Student: The target is a hemerythrin domain-containing protein from Gammaproteobacteria.

Target sequence: MSTLADILTHEHRRCDDLFAQAESAVANGDLETARRDFGEFERSMNRHFDFEEQVLFPAIETAMGPGMGPVQVMRLEHDQMRALFCDMALALAAGDKQRYLGLSETLLILMQQHNMKEEHILYRLAGELLGDREQELLTRLGGQ

Starting minibinder: MSRFDAGMTAAERLERYRRRREENKKAQLEEIIRDAEKWLPGMRERYPEFYRSLMRDLAEEARR

All structures and outcomes here are computed, and none is confirmed by experiment.

What would you expect swapping binder Leu29 to Gln to do to binding?

Tutor: Probably weaken it greatly, so the starting design remains the incumbent. In the first helix, Leu29 packs against target Met116, which Gln only grazes. A polar amide likely suits that greasy neighbor poorly.

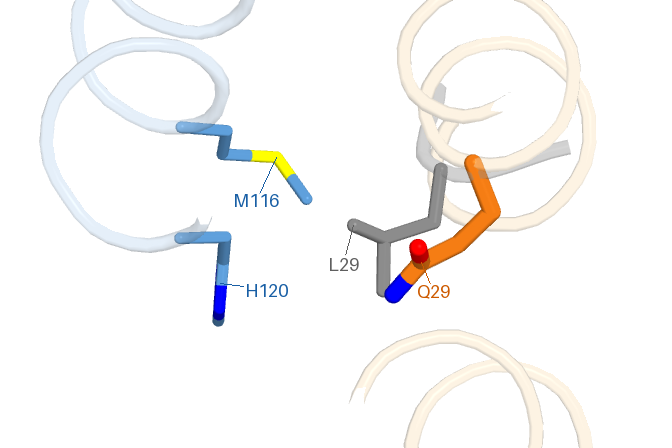
Leu29 to Gln near target Met116 and His120, with the old side chain gray, the new one orange and target residues blue. The close-ups each come from a single predicted structure, whose polar contacts are dashed; the text counts only contacts that most of the models share.

Student: How does predicted affinity change with Arg20 to Lys, Leu40 to Ile and Ser53 to Asp?

Tutor: It rises, and all three carry forward. Lys20 stays against target Leu108 but gives up Arg's salt bridge to target Glu105. Loop residue 40 moves from target Pro70 and Ile121 to Leu125. In the second helix, Asp53 barely reaches target Arg124, which Ser hydrogen-bonded. This round cannot apportion the credit.

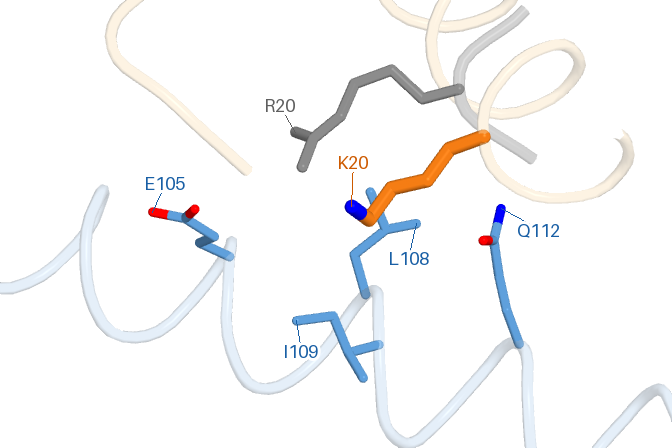
Arg20 to Lys near target Glu105, Leu108 and Gln112.

Student: Is the Gln28 to Phe variant a stronger binder?

Tutor: No, it is predicted to bind about as well, so Gln stays. The ring keeps target Met116 and trades Gln113 for Lys117, while binder Lys25 and Leu29 lose that methionine. Gains and losses may cancel.

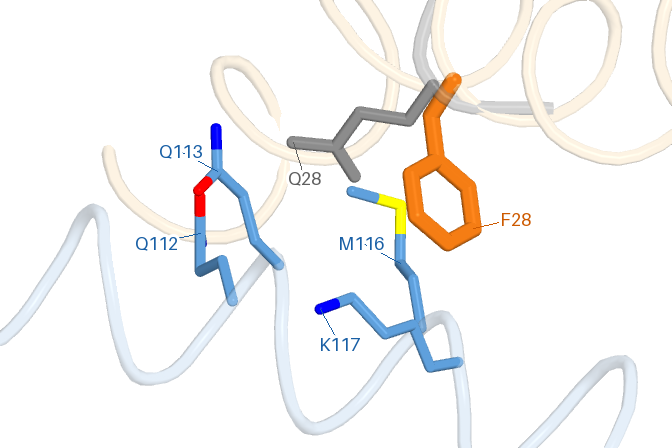
Gln28 to Phe near target Gln113, Met116 and Lys117.

Student: Do Leu14 to Met, Ile32 to Phe and Pro41 to Ile together hurt or help?

Tutor: They hurt badly in the prediction, leaving no reliable placement for the binder. In the incumbent, Leu14 touches target Asp16 and Asp17, Ile32 touches target Lys117 and Ile121, and Pro41 touches target Met64. Crowding or a loosened loop could be responsible, but no swap can be singled out.

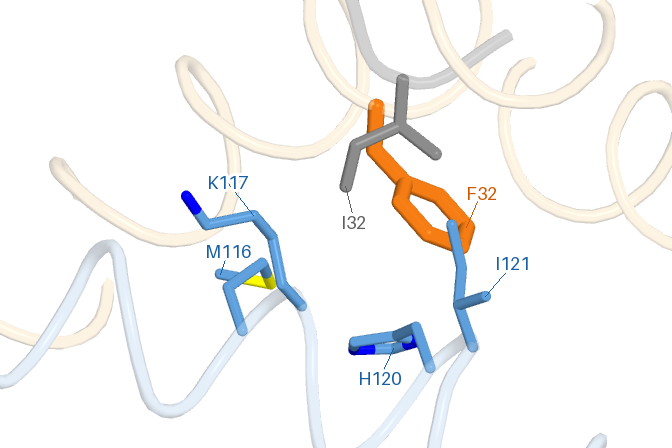
Ile32 to Phe, laid onto the earlier pose, near target Lys117 and Ile121.

Student: Is a variant with Arg13 to Leu, Arg21 to Ile and Phe50 to Tyr predicted to be better?

Tutor: No, far worse. Leu13 still touches target Glu23 and Ser24, and Ile21 meets target Gln112, but the arginines' salt bridges to target Glu23 and Asp16, respectively, vanish. That may outweigh the hydrogen bond Tyr50 adds to target Leu125's backbone.

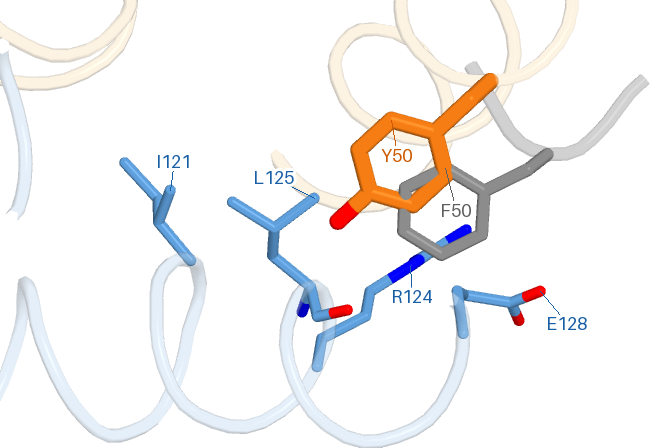
Phe50 to Tyr near target Arg124, Leu125 and Glu128.

Student: What would you expect from Ala6 to Asp, Leu14 to Phe and Leu58 to Gln?

Tutor: Probably much weaker binding, with the binder shifting position. Asp6 loses a marginal contact, Phe14 leaves target Asp16 and Asp17 for Ala20, and Gln58 abandons Leu's packing on target His120 and Ile121. That lost hydrophobic contact is one plausible cause.

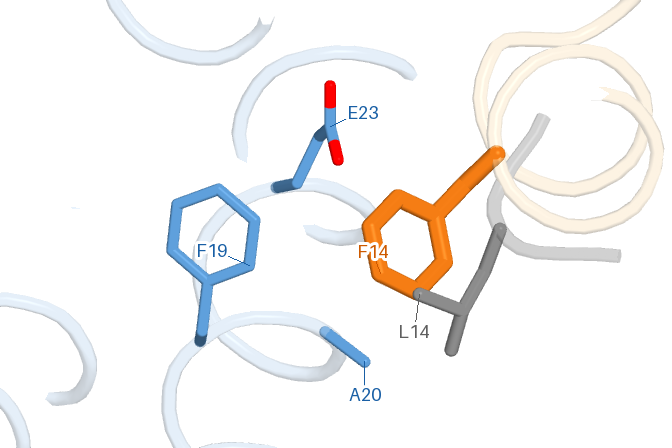
Leu14 to Phe, with the old binder laid onto the new pose, near target Phe19, Ala20 and Glu23.

Student: Describe the change in predicted affinity from Lys20 to Glu.

Tutor: It falls sharply. Lys lies against target Leu108, whereas the shorter Glu hardly reaches it. An acid may also be unwelcome near target Glu105.

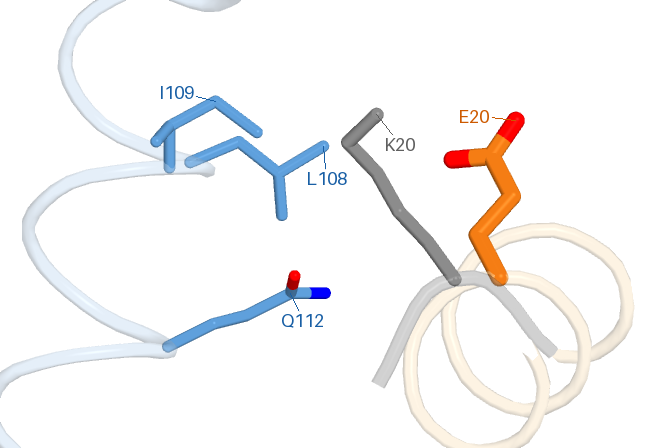
Lys20 to Glu near target Leu108, Ile109 and Gln112.

Student: Does Arg21 to Leu make a stronger binder?

Tutor: No, a much weaker one, by prediction. Leu escapes the like charge of target Arg13 and packs on target Leu108 and Gln112, but forfeits the salt bridge to target Asp16. Binder Arg13 also loses target Glu23, so the disturbance seems to spread along the helix.

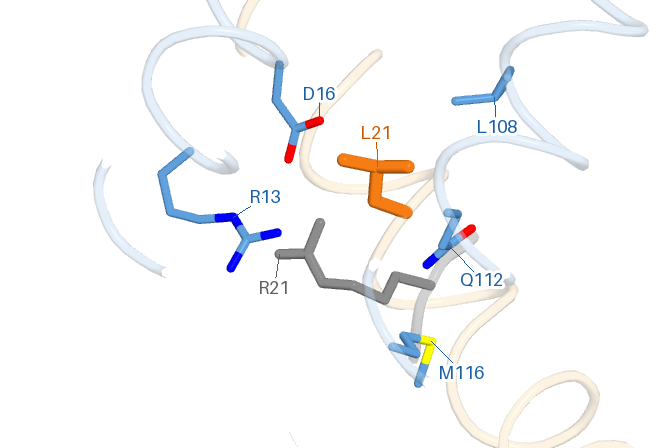
Arg21 to Leu near target Arg13, Asp16, Leu108 and Gln112.

Student: Say whether Met1 to His, Ile40 to Trp and Pro41 to Gln hurt or help.

Tutor: They hurt predicted binding severely, and no trustworthy pose emerges. Met1 has no stable contact to lose, while Ile40 and Pro41 rest on target Leu125 and Met64. That makes the loop swaps the likelier suspects.

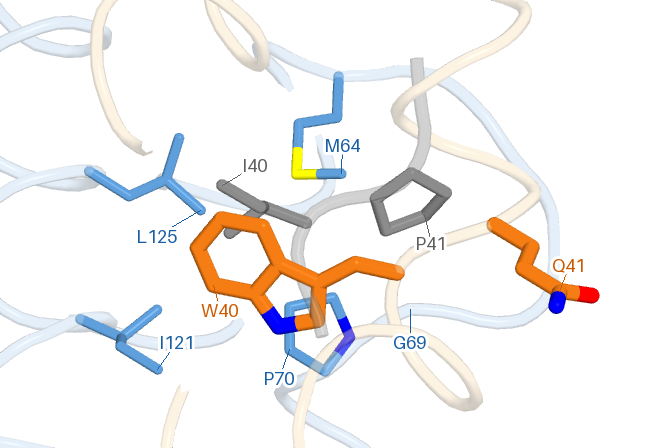
Ile40 to Trp and Pro41 to Gln near target Met64, Pro70 and Leu125.

Student: Is Lys20 to Arg predicted to be better?

Tutor: No, far worse. The restored Arg only brushes target Glu105, Leu108 and Gln112, and binder Tyr17 loses its hydrogen bonds to target Glu23 and Gln112. Positive charge alone evidently isn't enough: Lys seems to fit best, and may account for some of the second round's gain.

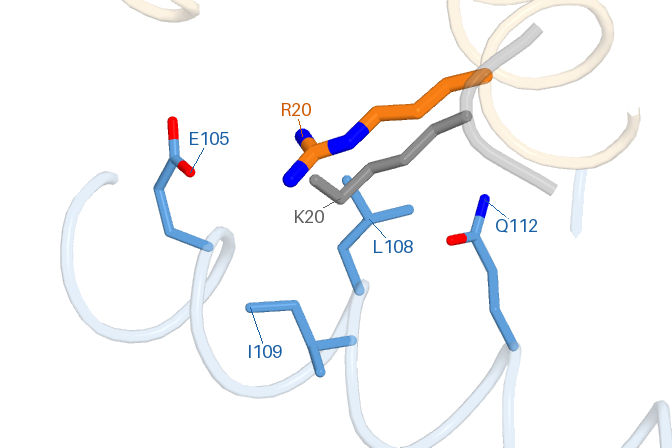
Lys20 to Arg near target Glu105, Leu108 and Gln112.

Student: What should Met55 to Ile do to binding?

Tutor: Probably nothing, so Met stays. Neither side chain at this second-helix position makes lasting contact with the target.

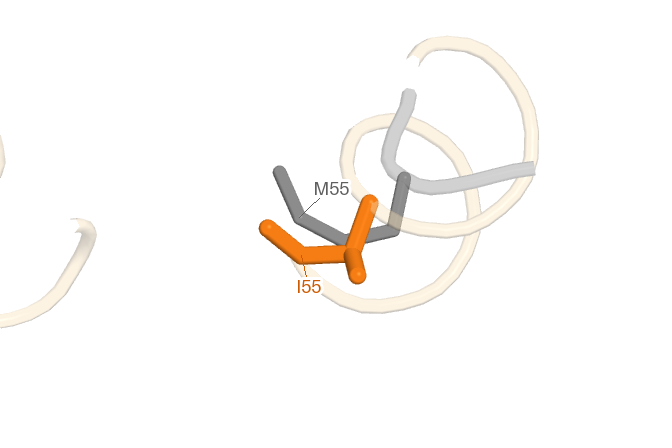
Met55 to Ile, with no target residue close enough to draw.

Student: How does predicted affinity respond to Arg16 to Lys?

Tutor: It holds steady, and Arg stays. The charge is preserved, and neither residue consistently engages the target in this round.

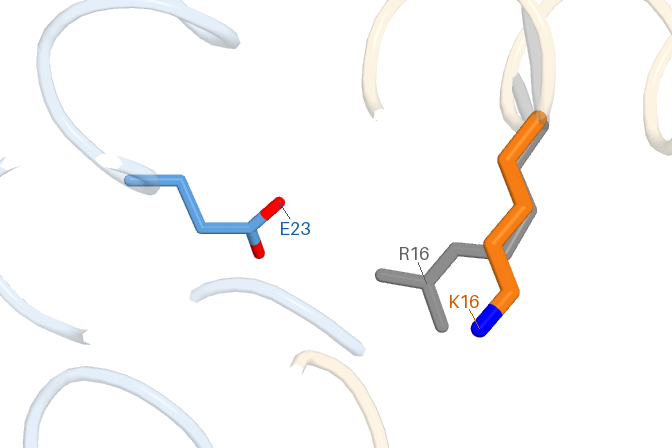
Arg16 to Lys near target Glu23.

Student: Is the Thr9 to Ser variant stronger?

Tutor: No, it is expected to bind about as well, so Thr stays. Both merely skim target Ser24 from the loop before the first helix, leaving the methyl group little to do.

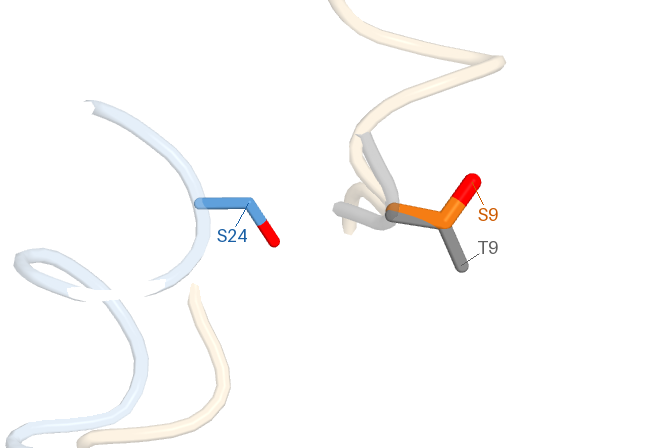
Thr9 to Ser near target Ser24.

Student: Does Tyr47 to Arg hurt or help?

Tutor: It helps predicted binding and joins the incumbent. Tyr leans on target Leu129, while Arg reaches from the loop to target Glu128, packing against it, forming a salt bridge and hydrogen-bonding to its backbone. That charge pairing plausibly explains the gain.

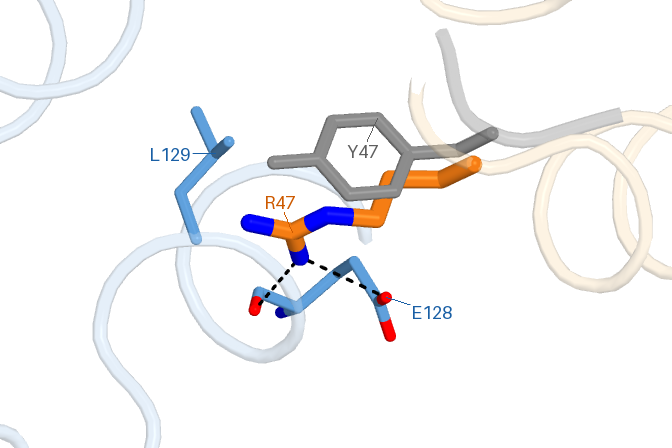
Tyr47 to Arg near target Glu128 and Leu129.

Student: On this incumbent, is Arg21 to Leu predicted to be better?

Tutor: No, worse. Leu touches target Ile109 and Gln112, but binder Ala10, Arg13 and Arg16 lose contacts, including a salt bridge Arg16 now makes with target Glu105. Arg21 has no bridge to target Asp16 here, so its value may lie in positioning the helix.

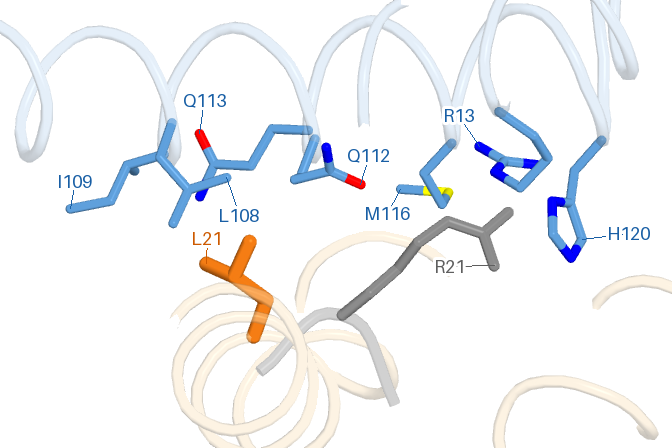
Arg21 to Leu near target Arg13, Ile109 and Gln112.

Student: What would you expect Pro41 to Tyr to do?

Tutor: Probably weaken binding. Pro rests on target Met64, and Tyr finds no stable partner. Proline's rigid ring may also hold the loop in shape.

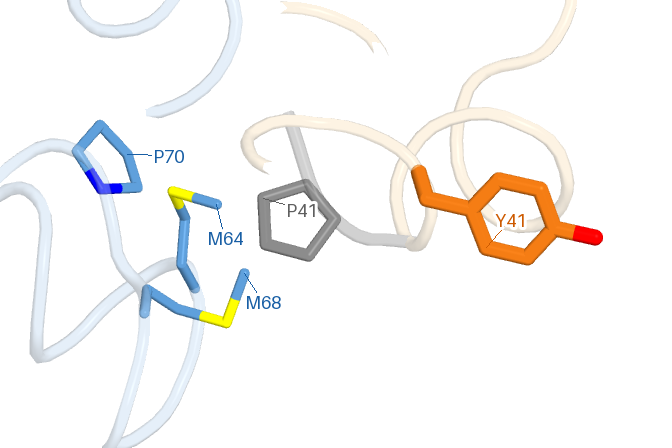
Pro41 to Tyr near target Met64, Met68 and Pro70.

Student: Describe predicted affinity after Lys20 to Glu, Gln28 to Phe and Ile32 to Val.

Tutor: It falls. Glu20 loses target Leu108, Phe28 spreads over target Met116, Lys117 and Ile121, and the smaller Val32 keeps target Ile121 but drops Lys117. Glu20 is the leading suspect, given its earlier result alone.

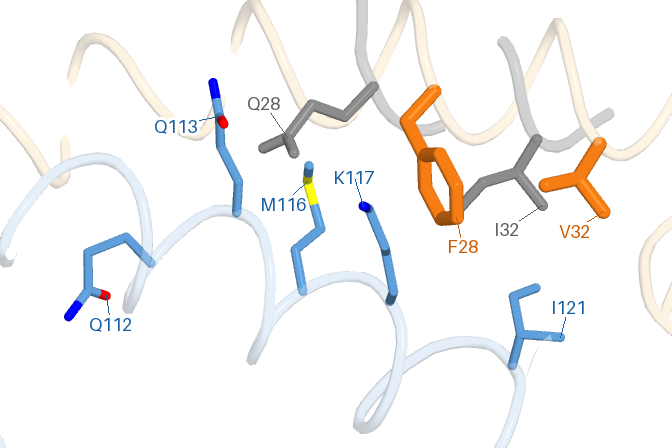
Gln28 to Phe and Ile32 to Val near target Met116, Lys117 and Ile121.

Student: Do Arg21 to Leu, Ile32 to Val and Asp53 to Glu give a stronger binder?

Tutor: No, a far weaker one in the prediction. Leu21 again meets target Ile109 and Gln112, Val32 loses target Lys117, and Glu53, though longer than Asp, still only grazes target Arg124. The drop exceeds that of Leu21 alone on this incumbent, so the other swaps probably add to it.

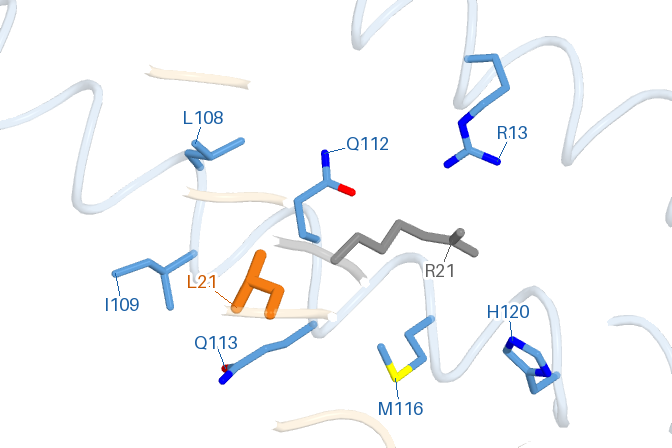
Arg21 to Leu near target Arg13, Ile109 and Gln112.

Student: Do Arg21 to Leu, Lys25 to Arg and Met43 to Ile hurt or help?

Tutor: They hurt predicted binding greatly. Leu21 contacts target Gln112, Arg25 touches target Met116 just as Lys does, and Ile43 keeps target Leu125 but loses Leu129. Shorter reach in the loop may compound the cost of Leu21.

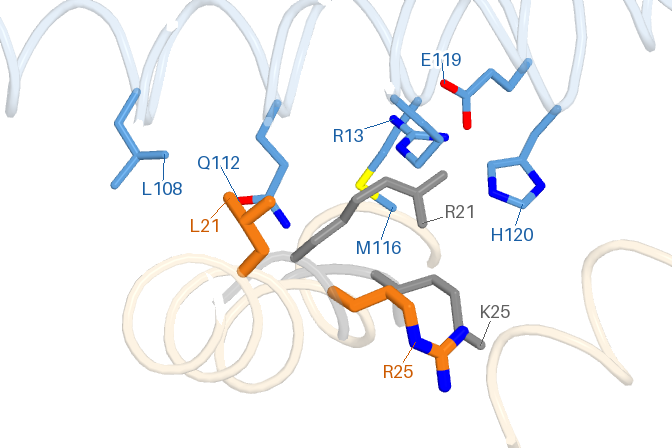
Arg21 to Leu and Lys25 to Arg near target Arg13, Gln112 and Met116.

Student: Which design is best overall?

Tutor: The one carrying Lys20, Ile40, Arg47 and Asp53. It is predicted to bind far better than the start, with a confidently modelled interface.

Final sequence: MSRFDAGMTAAERLERYRRKREENKKAQLEEIIRDAEKWIPGMRERRPEFYRDLMRDLAEEARR

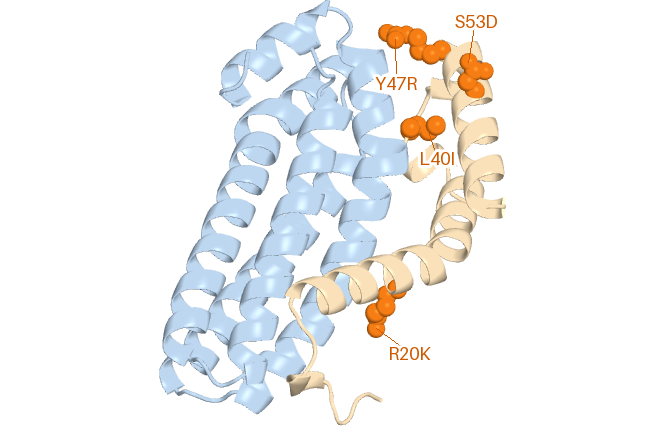
The final complex, with the target pale blue, the binder pale orange and side chains that differ from the start as orange spheres.

Student: What does this target want from a binder?

Tutor: Along the first helix, the predictions favor Lys20 against target Leu108, Arg at 21 and a hydrophobic Leu at 29. Binder Tyr17 and Trp39 also pack broadly, though neither is varied.

In the loop, they favor Pro41 on target Met64 and Arg47 paired with target Glu128. Nonpolar Ile32, Ile40, Met43, Phe50, Leu54 and Leu58 cover the target's Ile121 and Leu125 patch, while binder Arg13 and Asp57 pair with target Glu23 and Arg124.

Binder positions 9, 16 and 55 tolerate conservative swaps, and 28 accepts Phe. The predictions argue against Glu or Arg at 20, Leu at 21, Gln at 29 and Tyr at 41, and, less certainly, against changing the size or polarity of the residues covering that nonpolar patch.